Sequence changes in a minibinder against a Clostridiaceae UPF0102 protein

The binder covered a surface formed by the target's N-terminal helix, a strand and loop near its C-terminus, and an arginine-bearing loop alongside. The target was the UPF0102 protein SAMN02745912_01766 from Clostridiaceae, and the binder was a helical miniprotein of 69 residues. All structures and binding effects described here were computed, and none were measured.

Target sequence: MSTKRVGDIGEELAVKFLEEKGYIILDRNYRSRFGEIDIIAKYKDYYIFIEVKTRRFISYGRPAEAINSVKINRIMKTVNFYLSHKKIHDCNMRIDAIEIFIKNSKDIQINHIENIVYF

Starting binder: MSMSPEERRAELARLAREVEGMSDDDAFAFLLERPLAGIDAEAADEVLNYYSDNPHLTIAEVIRRLLRQ

Structure prediction before any mutation:
């Protein structure tokens, strides 16, 4: 019997959060030879590629971490692969992050950070 | 309605057995799954609350401490 990881719970929470905001979920856990994307969604005329970060509590004294250039490059390659494979041309796109901090079932903080990469 | 002390102790003892041998990450997810699904899980949330205030302890150790109280 496999045990669900905290990250899996976080992804489910992120999906629900996005759906409540009117996003349409297109894919989850999309993988390519270049990397992976946690959630791919559509909102209005945008394709949105979402990185989900789940933490079990906020470690005080640690600054918010920016996604480094290596990670961004892998995300971009995977985004381009997705769009090419799905034959999506001339689209608006955005790369977002969702941070989820879980203390317990009644204390969950979700922070949606839009446009973590500028084109 | 809160659990009786007897019900709480029984639930904590059950949780201790369930998380035996799990990594902390797996134990955390296990404790969170039932209350997120809407299943009554006061003891699980008590464990998670204690754990968040005591990050140097493992979840198994947190449960053992709660059982001694």
């Amino acid at each position: 019997m496999s045990t669900k990881r905290v990250g899996d719970i976080g992804e489910e929470l992120a999906v629900k959060f996005l759906e409540e905001k009117g996003y349409i979920i297109l894919d989850r856990n999309y993988r390519s030879r270049f990397g992976e994307i946690d959630i791919i969604a559509k909102y209005k005329d945008y394709y949105i590629f979402i990185e989900v970060k789940t933490r079990r509590f906020i470690s005080y004294g640690r600054p918010a971490e920016a996604i480094n250039s290596v990670k961004i490059n892998r995300i971009m390659k995977t985004v381009n692969f997705y769009l090419s494979h799905k034959k999506i041309h001339d689209c608006n796109m955005r790369i977002d992050a969702i941070e989820i901090f879980i203390k317990n079932s009644k204390d969950i903080q979700i922070n949606h950070i839009e446009n973590i990469v500028y084109f | 309605m809160s659990m009786s002390p007897e019900e709480r102790r029984a639930e904590l003892a059950r949780l201790a057995r369930e998380v035996e041998g799990m990594s902390d990450d797996d134990a955390f997810a296990f404790l969170l799954e039932r209350p997120l699904a809407g299943i009554d899980a006061e003891a699980a949330d008590e464990v998670l609350n204690y754990y968040s205030d005591n990050p140097h302890l493992t979840i198994a150790e947190v449960i053992r401490r709660l059982l001694r109280q």

Each mutant was made from, and compared with, the best design so far, the template. Below, numbered positions belong to the binder, and residues written with a letter and number belong to the target.

The first mutant changed L to F at position 48, in the binder's third helix, where leucine lay against N104. Predicted affinity fell sharply. No reliable complex emerged, perhaps because the ring did not fit these surroundings.

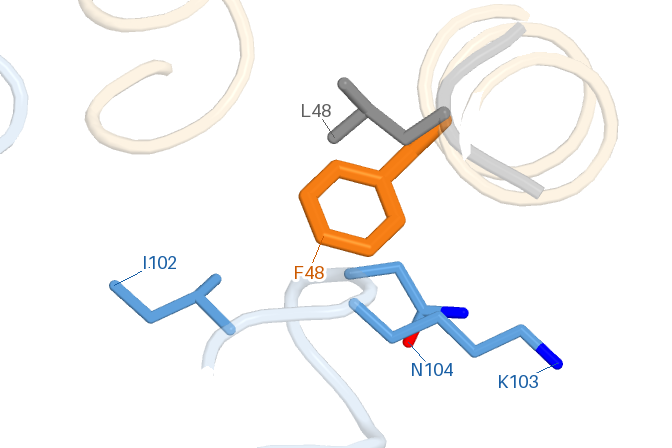
L to F at position 48, overlaid on the template's pose near I102, K103 and N104, with the old side chain gray, the new one orange and the target blue. Dashes in these pictures mark polar contacts in a single prediction; the discussion ignores those that don't recur across predictions.

Next came Y to E at position 51, where tyrosine rested on R56 and hydrogen-bonded to it. The modelled grip was about the same. Glutamate and the aspartate at position 24 both formed salt bridges with R56, but position 45 lost its bond to the S105 backbone, possibly offsetting the gain.

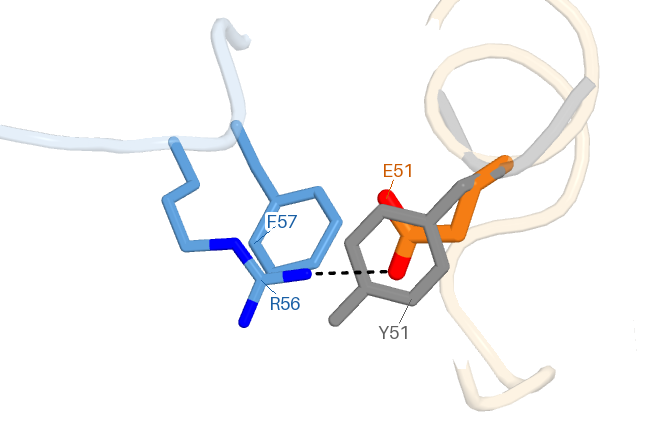
Y to E at position 51, with R56 and F57.

D to S at position 26, in the second helix, replaced an aspartate that grazed R5. The predicted effect was neutral, and the template stayed. Serine only brushed K4 and R5, while position 36 lost its packing on S105.

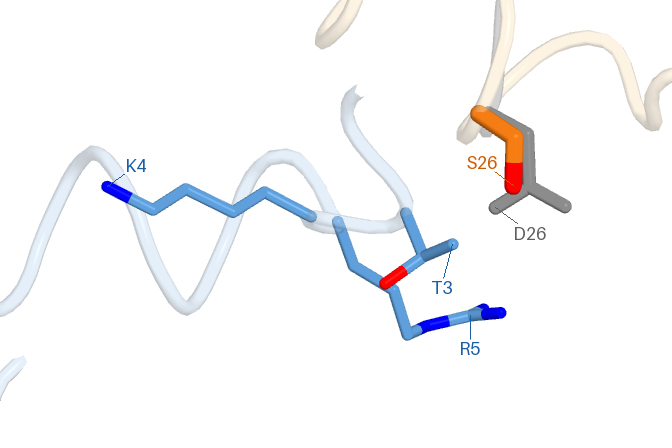
D to S at position 26, with T3, K4 and R5.

One mutant combined L to F at position 32, E to L at 33 and P to A at 35. The leucine had packed on I9, I102, N104 and S105, the glutamate had skimmed K4, and the proline had touched S105. The model suggested higher affinity, and this became the template. Phenylalanine also reached I108, the new leucine settled on K4 and I9, and alanine largely withdrew from S105. Fuller burial of the isoleucines plausibly helped, though no single change could be credited.

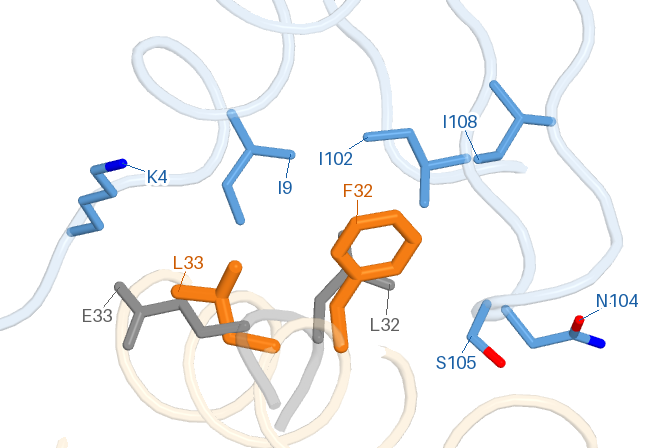
L to F at position 32 and E to L at 33, with K4, I9, I102, N104, S105 and I108.

F to P at position 28 came with F to H at 32, replacing the ring on V6, R56 and I102 and its neighbour over the isoleucines. Predicted binding fell far below the template's, with no dependable pose. Proline can disrupt a helix and histidine is polar for such a patch, so either could have been responsible.

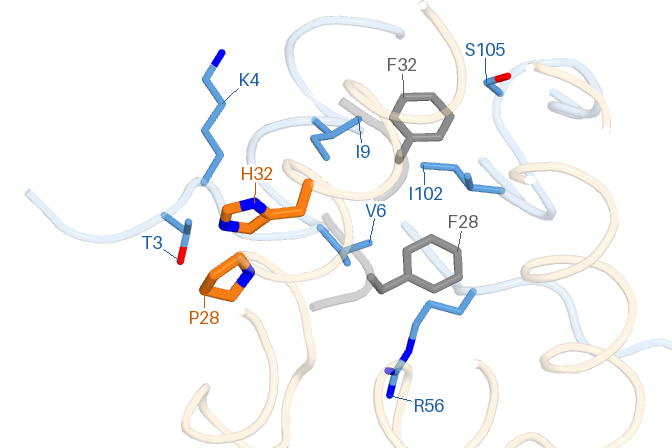
F to P at position 28 and F to H at 32, overlaid on the template's pose near V6, I9, R56 and I102.

The next changes were D to N at position 45, D to S at 53 and P to L at 55. Position 45 had packed on N104 and bonded to the side chain and backbone of S105, 53 had bonded to S59, and 55, in a loop, had touched I58. Predicted affinity went down. Asparagine kept the aspartate's contacts, but serine found no steady partner, leucine shifted to F57, and position 51 stopped packing on R56. The cost could not be assigned to one change.

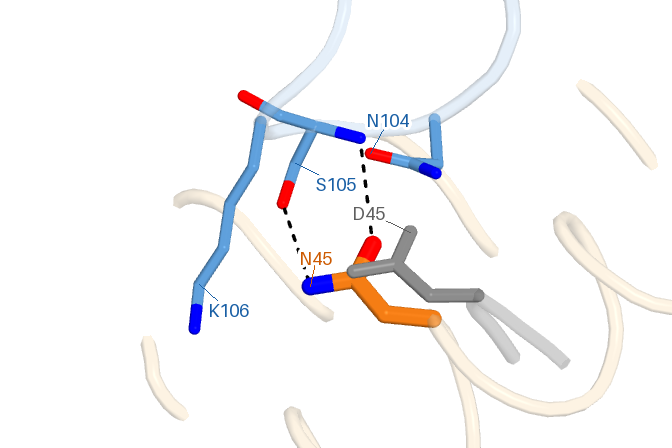
D to N at position 45, with N104, S105 and K106.

L to F at position 36, L to I at 48 and Y to F at 51 altered residues touching S105, N104 and R56, respectively. The computed grip was far worse, and the binder could not be placed reliably. Losing the tyrosine hydroxyl or putting a beta-branched residue in a helix may have contributed.

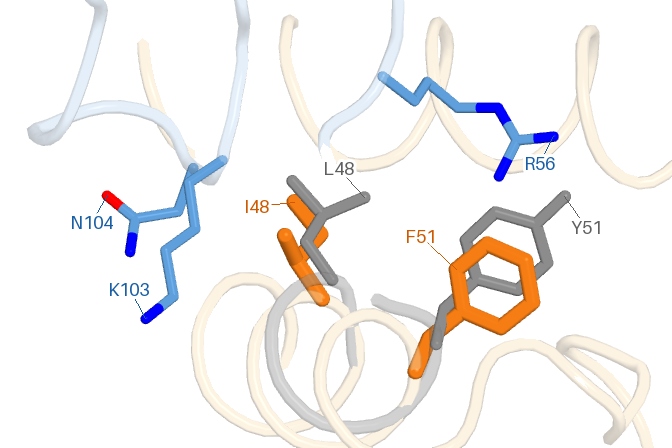
L to I at position 48 and Y to F at 51, with R56, K103 and N104.

D to L at position 45 replaced the aspartate bonded to S105. The predicted effect was a large reduction, with no trustworthy complex. Leucine's side chain cannot hydrogen-bond, so it probably left the loop's polar groups covered but unpartnered.

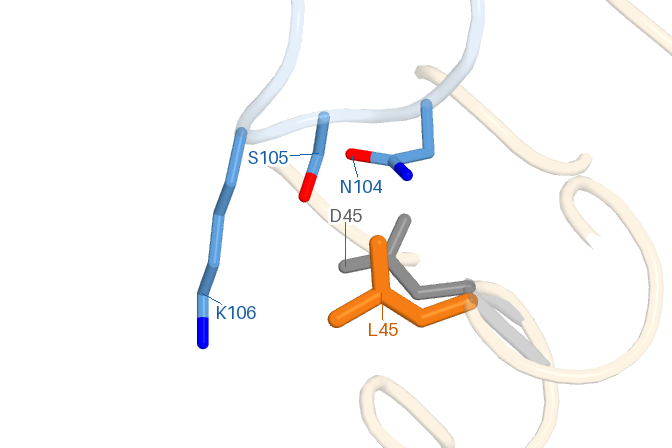
D to L at position 45, overlaid on the template's pose near N104, S105 and K106.

A to L at position 29, where alanine sat against R5, was paired with D to N at 45, the partner of S105. The model suggested much lower affinity and gave no convincing pose. Since asparagine had preserved its contacts earlier, crowding by leucine against the target's helix seemed the likelier cause.

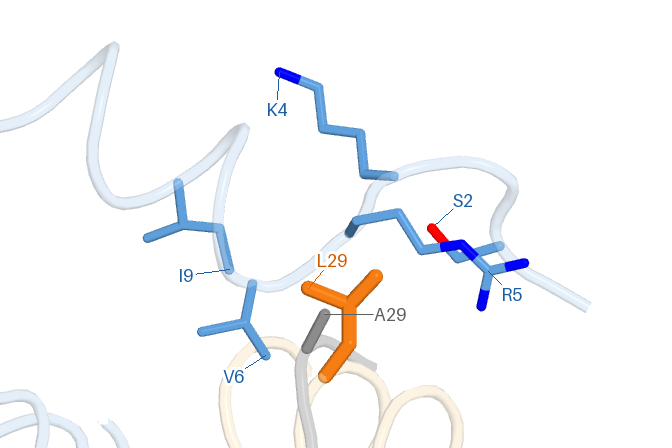
A to L at position 29, with S2, K4, R5, V6 and I9.

Another mutant took F to N at position 32, S to F at 52 and D to Q at 53, whose old residues met the isoleucine patch, K103 and S59, respectively. Its predicted binding greatly underperformed the template's, and its placement was uncertain. A small amide would cover isoleucines poorly, although the new bulk near K103 could also have interfered.

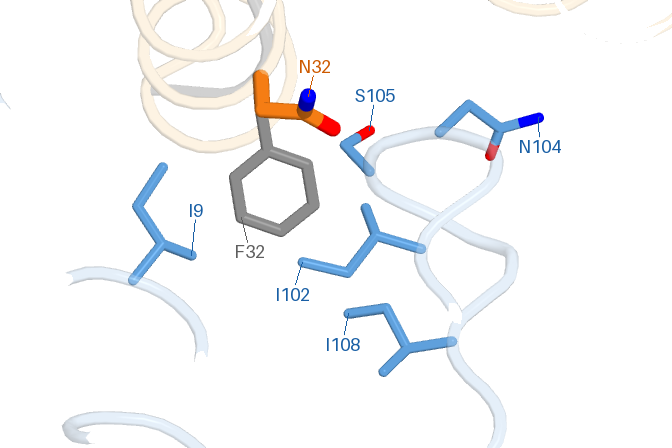
F to N at position 32, overlaid on the template's pose near I9, I102, N104, S105 and I108.

D to E at position 25 lengthened a side chain lying lightly against R5, V6 and R56. Predicted affinity stayed about level. Glutamate made a salt bridge with R5 and packed on V6, while position 51 lost its packing on R56. An exposed ion pair may have gained little over contact with water.

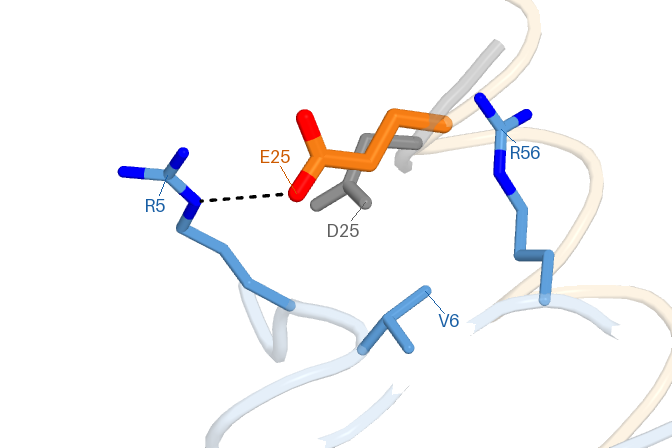
D to E at position 25, with R5, V6 and R56.

Y to Q at position 51 again replaced the tyrosine on R56. The modelled grip improved, and the change was kept. Glutamine retained the hydrogen bond and packed on F57, as did the proline at 55. Position 24 gained a salt bridge with R56, though 53 let go of S59. A slimmer side chain may have let this loop settle better, but the contacts did not fully explain why glutamate had not also helped.

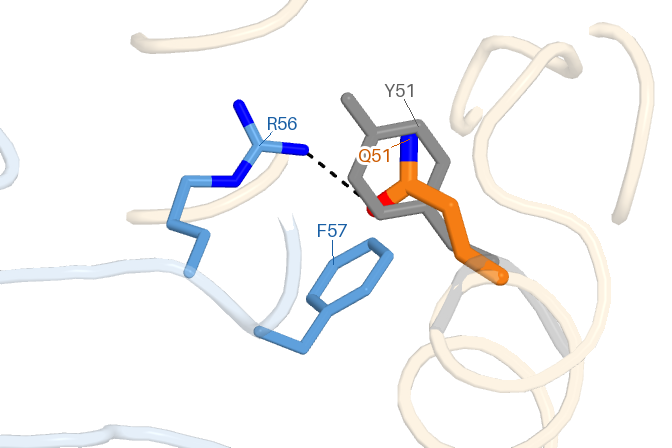
Y to Q at position 51, with R56 and F57.

D to S at position 26 was then tried on this template, where the aspartate grazed T3 and R5. The predicted effect was an improvement, and it was carried forward. Serine itself only skimmed T3, K4 and R5, but position 25 bonded to the V6 backbone and the alanine at 29 packed on V6 and I9. Positions 25 and 51 lost their polar links to R56. The benefit, absent earlier, seemed to come indirectly from closer seating on the target's helix.

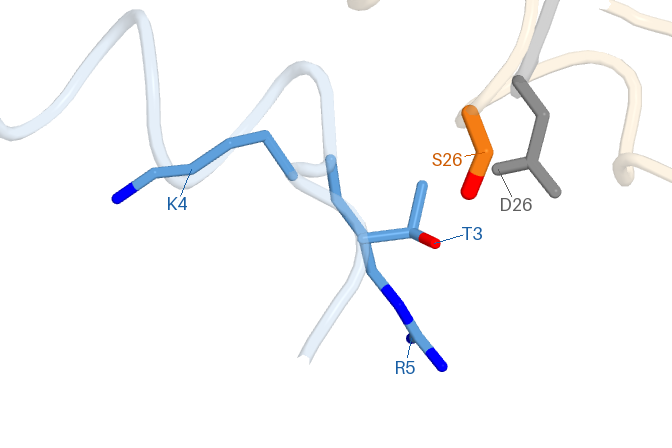
D to S at position 26, with T3, K4 and R5.

A to Q at position 29 enlarged the residue now nestled against R5, V6 and I9. The model suggested far lower affinity. Glutamine bonded to S2 and the backbone of K4 and R5, and position 25 regained its R56 salt bridge. However, positions 25 and 29 both left V6, and 33 left K4. The longer side chain probably wedged the helices apart despite its new bonds.

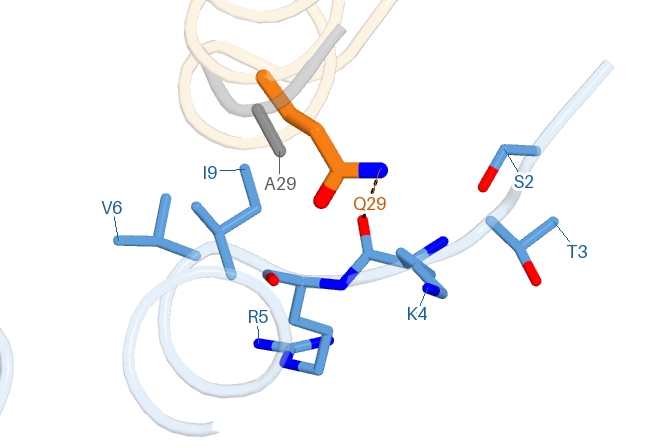
A to Q at position 29, with S2, T3, K4, R5, V6 and I9.

F to L at position 32 restored the original residue over the isoleucine patch. Predicted binding paralleled the template's, and phenylalanine stayed. Leucine held I9, I102 and S105 without reaching N104 or I108, and position 29 slipped off I9. Apparently hydrophobic character mattered more than the ring.

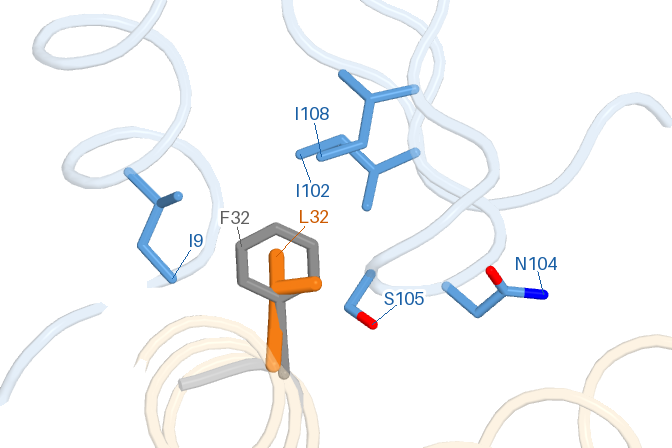
F to L at position 32, with I9, I102, N104, S105 and I108.

F to R at position 32 put a charge in place of that same ring. Predicted affinity dropped steeply, and no credible pose remained. Burying arginine among isoleucines was probably too costly.

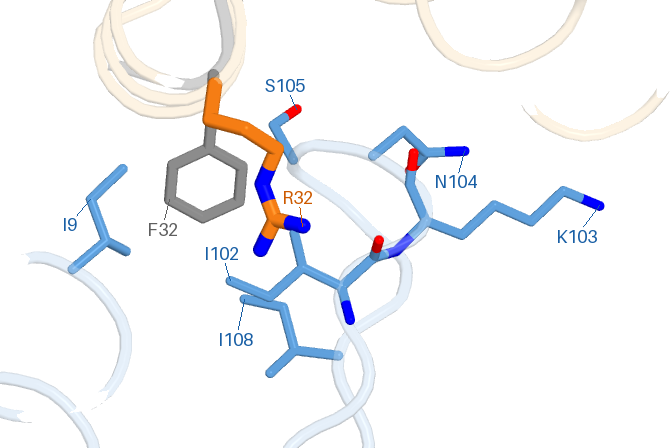
F to R at position 32, overlaid on the template's pose near I9, I102 and I108.

L to R at position 36 and L to F at 48 replaced leucines that brushed S105 and packed on N104, respectively. The modelled grip was better, making this the template. Arginine packed on S105 and bonded to its backbone, phenylalanine lay on N104, and position 51 recovered its bond to R56. The ring that had fared so badly in the starting design was now accommodated, presumably because of arginine or the intervening changes.

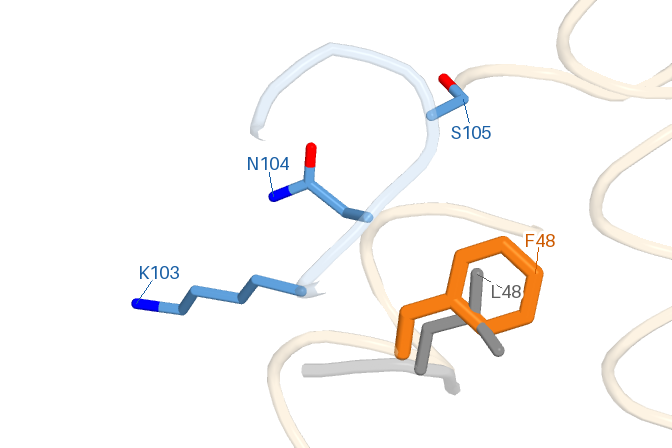
L to F at position 48, with K103, N104 and S105.

R to H at position 36 and F to L at 48 shortened those partners of S105 and N104. The predicted effect was a reduction. Leucine still touched N104, but histidine lost the backbone bond, and position 45 no longer packed on S105. Arginine's reach probably mattered, though the ring's contribution was not separated from it.

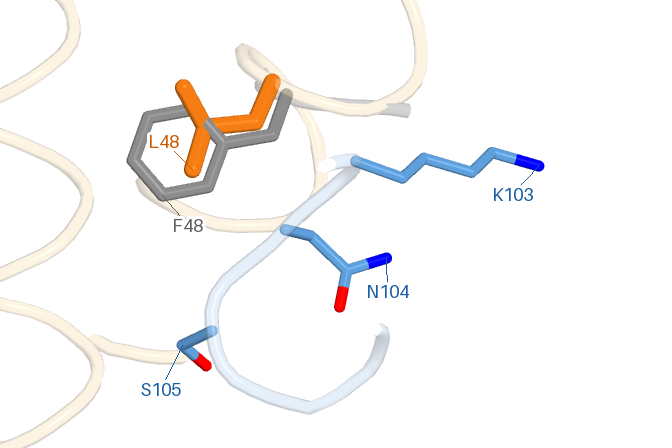
F to L at position 48, with K103, N104 and S105.

The best design, predicted to bind far better than the start and in a confidently modelled complex, carried serine at 26, phenylalanine at 32, leucine at 33, alanine at 35, arginine at 36, phenylalanine at 48 and glutamine at 51.

Final binder: MSMSPEERRAELARLAREVEGMSDDSAFAFLFLRARAGIDAEAADEVFNYQSDNPHLTIAEVIRRLLRQ

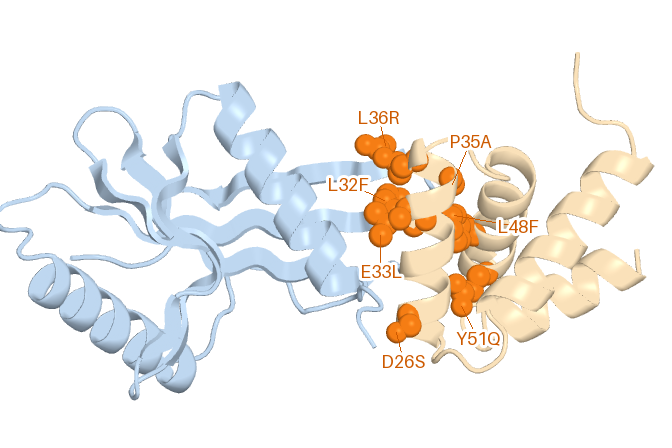
The final complex, with the target pale blue, the binder pale orange and the changed side chains as orange spheres.

For this target, the predictions favored a hydrophobic centre over V6, I9 and I102, with phenylalanine at 28, phenylalanine or leucine at 32 and leucine at 33, beside a small alanine at 29. They favored hydrogen-bonding partners for N104 and S105, supplied by aspartate at 45, asparagine at 49 and arginine at 36, with phenylalanine at 48 only in suitable surroundings. Near R56 and F57 they favored glutamine at 51, accompanied by aspartate at 24, and serine at 26 helped only in the later template. They argued against bulk at 29, charged or polar residues at 32 and a nonpolar residue at 45.